A nanobody against an Ignavibacteria PqqD family protein

A phenylalanine near the start of the target chain is the most distinctive residue of this site, with framework and loop side chains of the starting nanobody gathered around it. The target is a PqqD family protein from an Ignavibacteria bacterium, possibly just one domain of it. Every structure and outcome here is a model's prediction, not an experimental result.

Target sequence: MIKSIFKKLSKQKTRIQNQVNLYDLIPQRNFEYEINKENLVNILVPKFSNKFLVQNLLPRLKAPYIKIKLDEIGSAVWLEIDGQKNVGEIARQLEERFGERIQPIEERLAKFFAQLNSNKFITFKKKE

Starting nanobody: QVQLQESGGGLVQAGGSLRLSCAASGNTSSIIAMGWYRQAPGKEREFVAGISSNGRTGYADSVKGRFTISRDNAKNTVYLQMNSLKPEDTAVYYCAVIAVVRGPNVYLRLYWGQGTQVTVSS

Structure prediction before any mutation:
Amino acid sequence: MIKSIFKKLSKQKTRIQNQVNLYDLIPQRNFEYEINKENLVNILVPKFSNKFLVQNLLPRLKAPYIKIKLDEIGSAVWLEIDGQKNVGEIARQLEERFGERIQPIEERLAKFFAQLNSNKFITFKKKE
Amino acid sequence: QVQLQESGGGLVQAGGSLRLSCAASGNTSSIIAMGWYRQAPGKEREFVAGISSNGRTGYADSVKGRFTISRDNAKNTVYLQMNSLKPEDTAVYYCAVIAVVRGPNVYLRLYWGQGTQVTVSS
């Protein structure tokens, strides 16, 4: 998935070439999640990506998911992803909640959203 | 701003190996990914390999299994180990970096190195 970010940026034909407005991107979740006993998010990743296996085998397993645990800030970011808010709106809400604890927020969110996207945990809806 | 310094190109016979390096300087804390492109004569610049700040990698199909990308986070340096080189790998190789840029908005921007020539003779 790192290849897709490079390819998108290398092909951008904007006034400033090879650039995208991070804060205008609208993330959406690709997987279900649960809140664990520590009040943190576990992302539920099916053990199989094959459609046939997901439909026919996954419901029959006792542990059908790999659980990816997010930390406190990561959990808060994940819970703000609704397919409607852009990254800038999410950032503003997180700054209000965490203050100095989330600084420098621009780099932290860029890295976190890139990681989520590279793992296919999210996709971005194209606005522009 | 991010500045990039490439090294390691040269002439090598088919089947041989080369290791490219690219050191980043300047606002390196803004870097979220590093990688390599190449451009052969008369062709468009194409993606070769990339590595994220957390170590995840991606490769073009044409180089998978032969090339390995790695990074040294302490030195802000990315490496491309190129094995089993073929004449078709002959190109100018460009270091590429994605960084966060602040202005009126918050952007992701791709920065390019000057390129280093790799020539693979048969």

Numbering is sequential along each chain, with no antibody scheme. The phenylalanine is target F6, initially surrounded by binder A33, Y37, F47, A96, I98 and L110. CDR3 runs alongside a target strand, where binder V106, L108 and L110 make main-chain hydrogen bonds with target L22, V20 and N18, respectively. Nearby, binder R102 pairs with the target's helical glutamates E106 and E107. Each variant carries one binder mutation made on the running best, which begins as this design.

1. For binding to the target, N54L in CDR2 is predicted to be very harmful. The asparagine only grazes target Q115, yet with leucine the model cannot place the nanobody reliably. So faint a contact does not explain the loss. Perhaps the loop needs asparagine to turn properly, or this rim position suits a polar group. N54 stays.

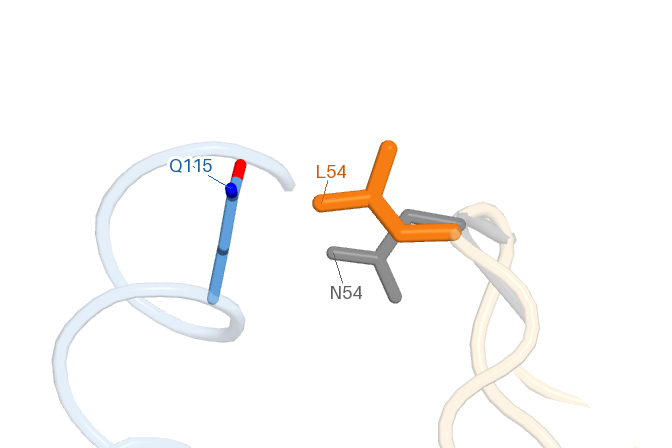
N54L beside target Q115, with the variant laid onto the earlier pose; in all close-ups the old side chain is gray, the new one orange and target residues blue. Each close-up shows one of several predicted models, with close polar atoms joined by dashes; the description keeps to bonds found in a majority of the models.

2. Our model suggests that L108Y in CDR3 enhances recognition of the target. Leucine lies against target L9, V20 and L22. Tyrosine keeps these contacts and the main-chain pairing with V20, reaches further to I5, L25 and A110, and hydrogen bonds to the backbone of helical A110 and A114. It appears to fill a hydrophobic pocket better while finding polar partners at the far end. Among smaller changes elsewhere, binder N54 gains a hydrogen bond to target S118. This variant becomes the running best.

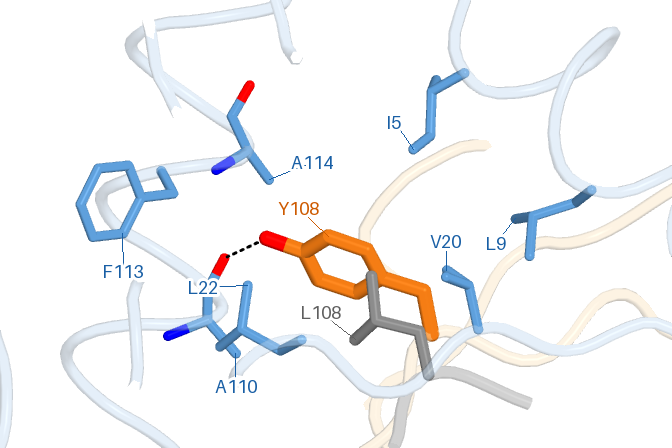
L108Y among target I5, L9, V20, L22, A110, F113 and A114.

3. Y107P is likely, relative to the running best, to be strongly detrimental to predicted binding. This CDR3 tyrosine lies across target Q19, V20 and N21, between two binder residues that pair with the target's main chain. With proline, no dependable pose emerges. It removes a broad aromatic surface and constrains the backbone, and either could upset the pairing. The tyrosine is kept.

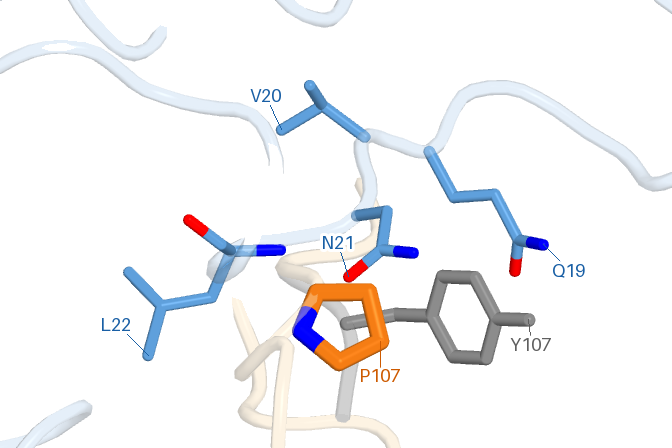
Y107P with target Q19, V20, N21 and L22, the variant laid onto the earlier pose.

4. For modelled binding, N105V in CDR3 is very harmful. Asparagine rests against target N21, just ahead of the paired stretch, whereas the valine variant has no trustworthy placement. Valine branches close to the backbone and tolerates fewer conformations, so it may hinder the loop's approach to the strand. The mutation is dropped.

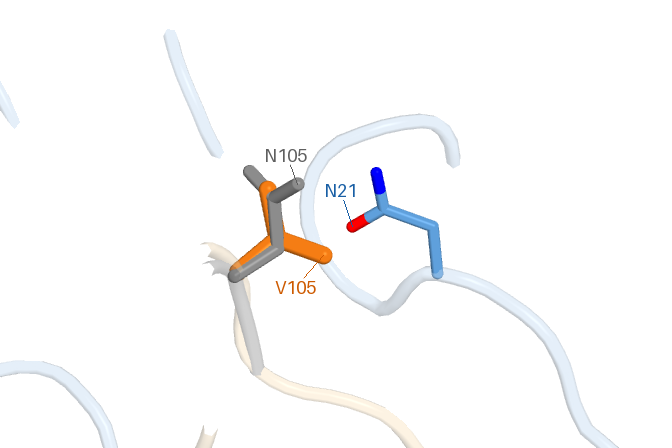
N105V next to target N21.

5. Our model suggests that G50D, at the base of CDR2, improves recognition of the target. Glycine scarcely reaches target I2 and F6. Aspartate sits against I2 and hydrogen bonds to the backbone of M1 and I2, plausibly because a carboxylate suits the free NH groups at the start of a helix. The pose also shifts: binder I32 meets target M1, and binder Y37 gains target I2 and L9 while losing its hydrogen bond to F6. The benefit may come from both the new bonds and the repacking. D50 joins Y108 in the running best.

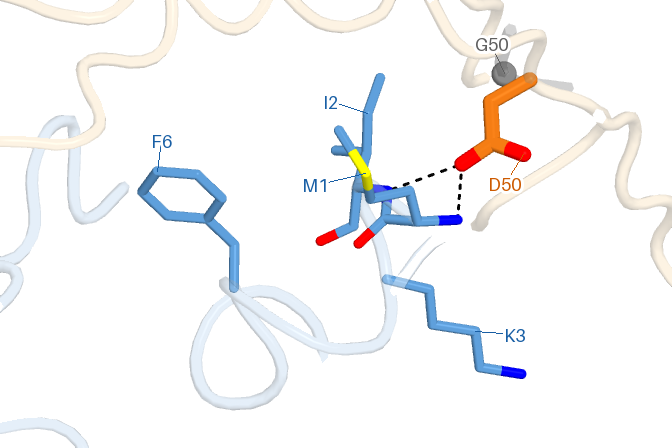
G50D with target M1, I2, K3 and F6.

6. V106I in CDR3 is likely, relative to the running best, to benefit predicted binding. Both side chains contact target L22, Y23 and E106, and both residues pair with the main chain of L22. Isoleucine keeps the strand-friendly branching and may fill the space more snugly, though the unchanged partners do not settle the cause. A salt bridge also appears far away, between binder E44 and target K11. I106 is carried forward.

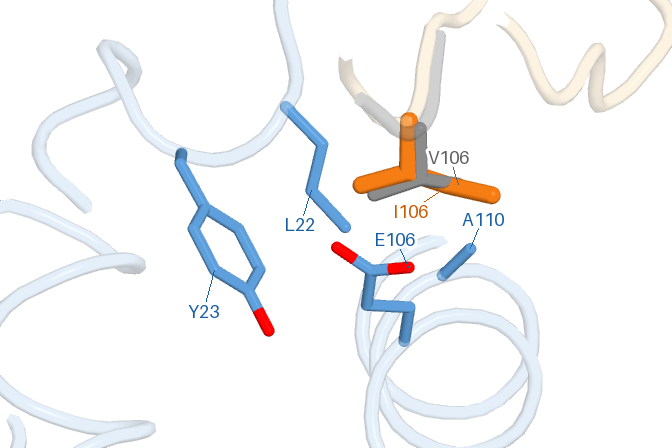
V106I with target L22, Y23, E106 and A110.

7. For binding to the target, N105G is predicted to be inconsequential. Glycine gives up the contact with target N21 and only brushes target E106. The bridge from binder E44 to target K11 also disappears, so neither interaction looks essential. Taken with N105V, made on an earlier design, this suggests that backbone freedom matters more here than the side-chain contact. The running best keeps N105.

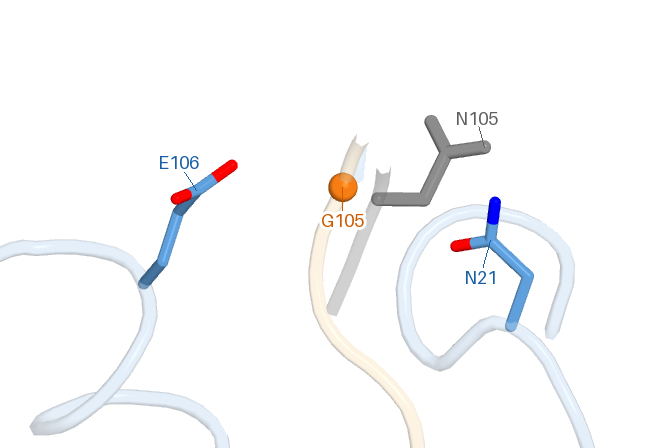
N105G with target N21 and E106.

8. Our model suggests that Y108F severely hinders recognition of the target. Phenylalanine still lies against target I5, V20, L22, L25 and A110 and pairs with V20. It loses the hydrogen bonds to the backbone of A110 and A114, along with contacts to F6 and F124, and the packing around the target's first residues rearranges. Since the two side chains differ only by a hydroxyl, that group probably anchors the ring in the pocket. Y108 stays.

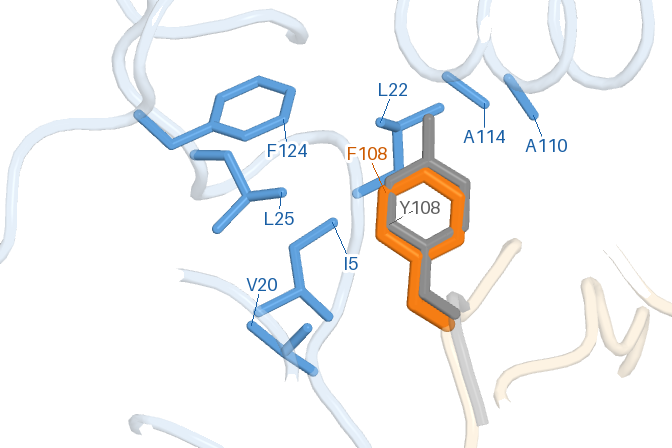
Y108F among target I5, V20, L22, L25, A110, A114 and F124.

9. S29D in CDR1 is likely, relative to the running best, to be neutral for predicted binding. Serine is only marginally in touch with target K111, and aspartate finds no lasting partner, despite the opposite charge nearby. Binder R102 gains some packing against target E106 without changing the outcome. Position 29 seems peripheral in this pose, and serine is retained.

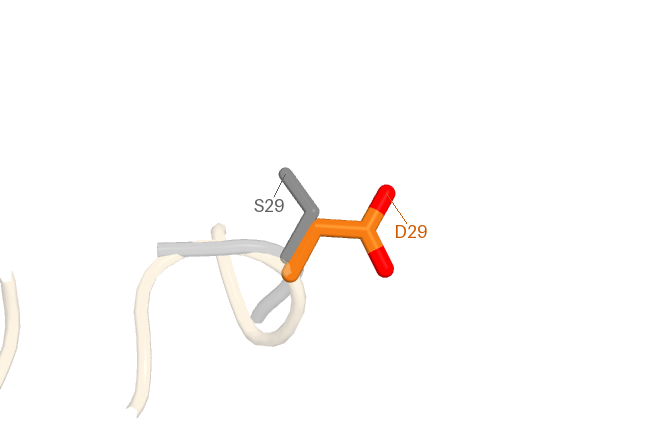
S29D, with no target residue close enough to be drawn.

10. For computed binding, Y108W is harmful. Tryptophan keeps the main-chain pairing with target V20 and a hydrogen bond to the backbone of A110, and it now packs against M1, F113 and A114. However, it loses the hydrogen bond to A114 and the packing on F6, V20 and A110. The larger ring seems to sit differently and reproduce only part of the polar anchor, which could explain why it costs less than phenylalanine. Tyrosine remains.

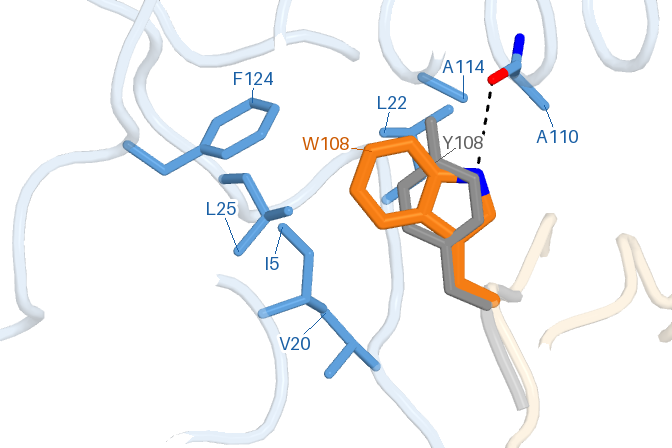
Y108W among target I5, V20, L22, L25, A110, A114 and F124.

11. Our model suggests that Y108L, a return to the starting residue, greatly weakens recognition of the target. Leucine preserves the main-chain pairing with target V20, but its packing shrinks to I5 and L22, and both hydrogen bonds to the helix vanish. Even with D50 and I106 present, the pocket appears to need tyrosine's reach and polar tip. The reversion is discarded.

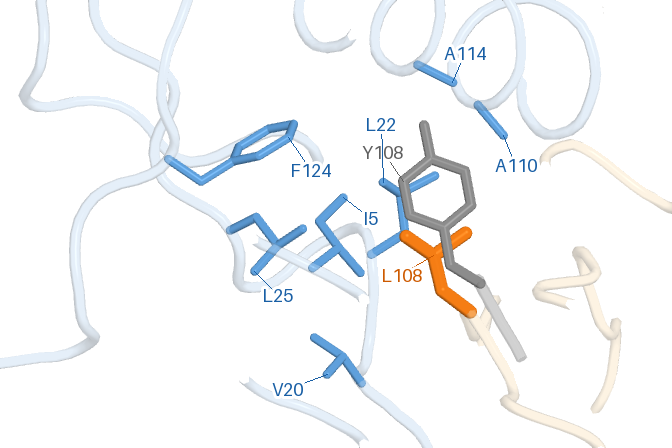
Y108L among target I5, V20, L22, L25, A110, A114 and F124.

12. R102W in CDR3 is likely, relative to the running best, to be highly detrimental to predicted binding. Arginine forms a salt bridge with target E106, while tryptophan merely leans on neighboring E107. A bulky neutral ring is presumably a poor substitute for a positive charge on this acidic patch. R102 is kept.

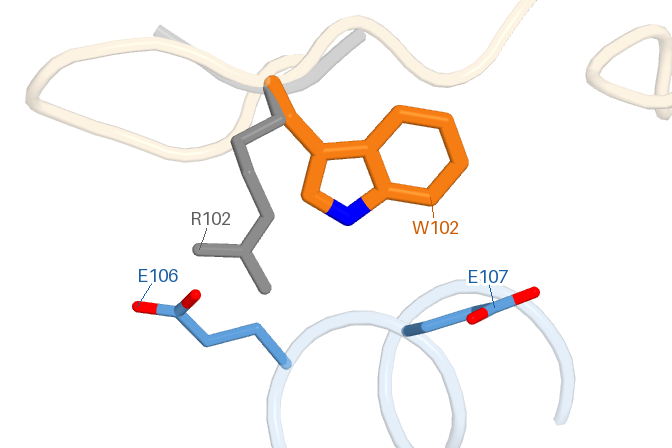
R102W beside target E106 and E107.

13. For binding to the target, I98L in CDR3 is predicted to make little difference. Both isomers lie against target I2 and F6. The surroundings adjust a little, with binder A33 moving from target M1 to I2, for example. Hydrophobic bulk seems to matter more here than the position of the branch. The running best retains I98.

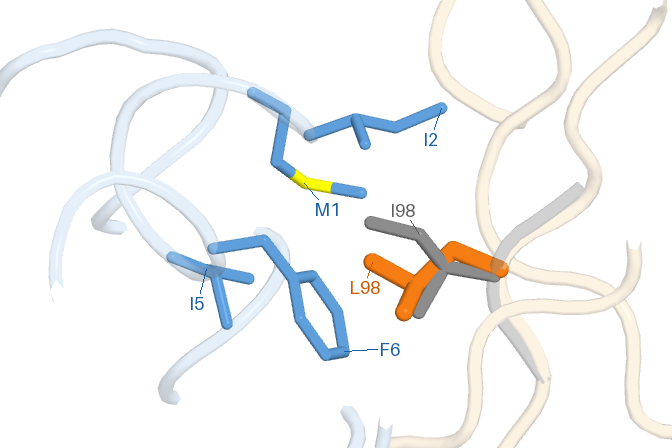
I98L with target M1, I2, I5 and F6.

14. Our model suggests that R109P in CDR3 severely impairs recognition of the target. Arginine lies along target Q19 and hydrogen bonds to it, while the proline variant yields no convincing complex. Like position 107, this one is flanked by residues paired with the target's main chain. Proline may distort that stretch, although the lost arginine contacts could also contribute. R109 stays.

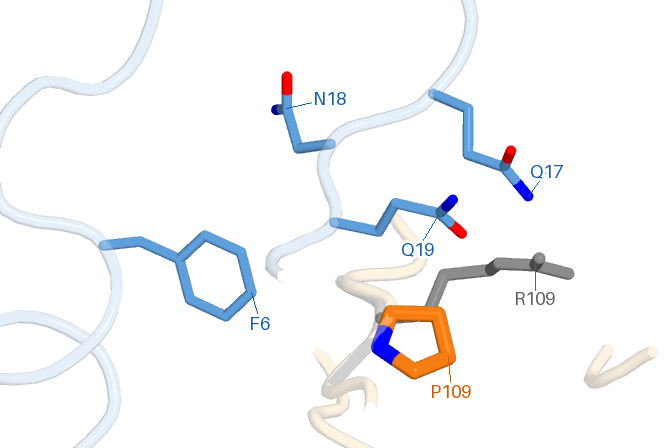
R109P with target F6, Q17, N18 and Q19, the variant laid onto the earlier pose.

15. L110N in CDR3 is likely, relative to the running best, to be detrimental to predicted binding. Asparagine keeps leucine's contacts with target F6 and N18 and the main-chain pairing with N18. The partners are the same, but a polar amide is probably a poorer neighbor for the F6 ring. Some packing elsewhere is lost too, including binder Y37 on target L9. Leucine is retained.

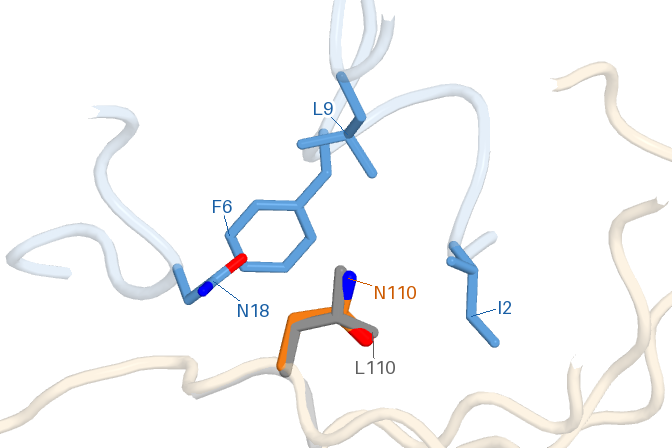
L110N with target I2, F6, L9 and N18.

The best design overall carries G50D, V106I and L108Y. It is predicted to bind far better than the starting nanobody, and its interface is modelled with confidence.

Final nanobody: QVQLQESGGGLVQAGGSLRLSCAASGNTSSIIAMGWYRQAPGKEREFVADISSNGRTGYADSVKGRFTISRDNAKNTVYLQMNSLKPEDTAVYYCAVIAVVRGPNIYYRLYWGQGTQVTVSS

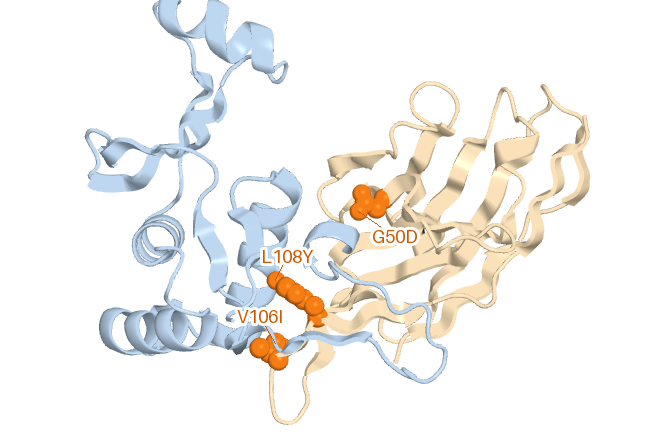
The whole final complex, with the target pale blue, the binder pale orange and the side chains that differ from the start as orange spheres.

For this target, the predictions favor a CDR3 whose residues 106, 108 and 110 pair with the main chain of target L22, V20 and N18. The clearest side-chain preference is tyrosine at binder 108, filling the pocket lined by target I5, F6, V20, L22, L25 and F124 and hydrogen bonding to the backbone of A110 and A114. On the binder, isoleucine is preferred to valine at 106, leucine suits 110, and either isoleucine or leucine serves at 98.

Around this core, the predictions favor aspartate at binder 50 for the backbone of target M1 and I2, though that site could differ if the natural chain extends further. They also favor arginine at binder 102 for target E106, and keeping the binder's N54, Y107 and R109. Aspartate at 29 and glycine at 105 are tolerated but add nothing. They argue against proline within the paired stretch, leucine at 54, valine at 105, tryptophan in place of the charge at 102, asparagine at 110, and phenylalanine, tryptophan or leucine at 108.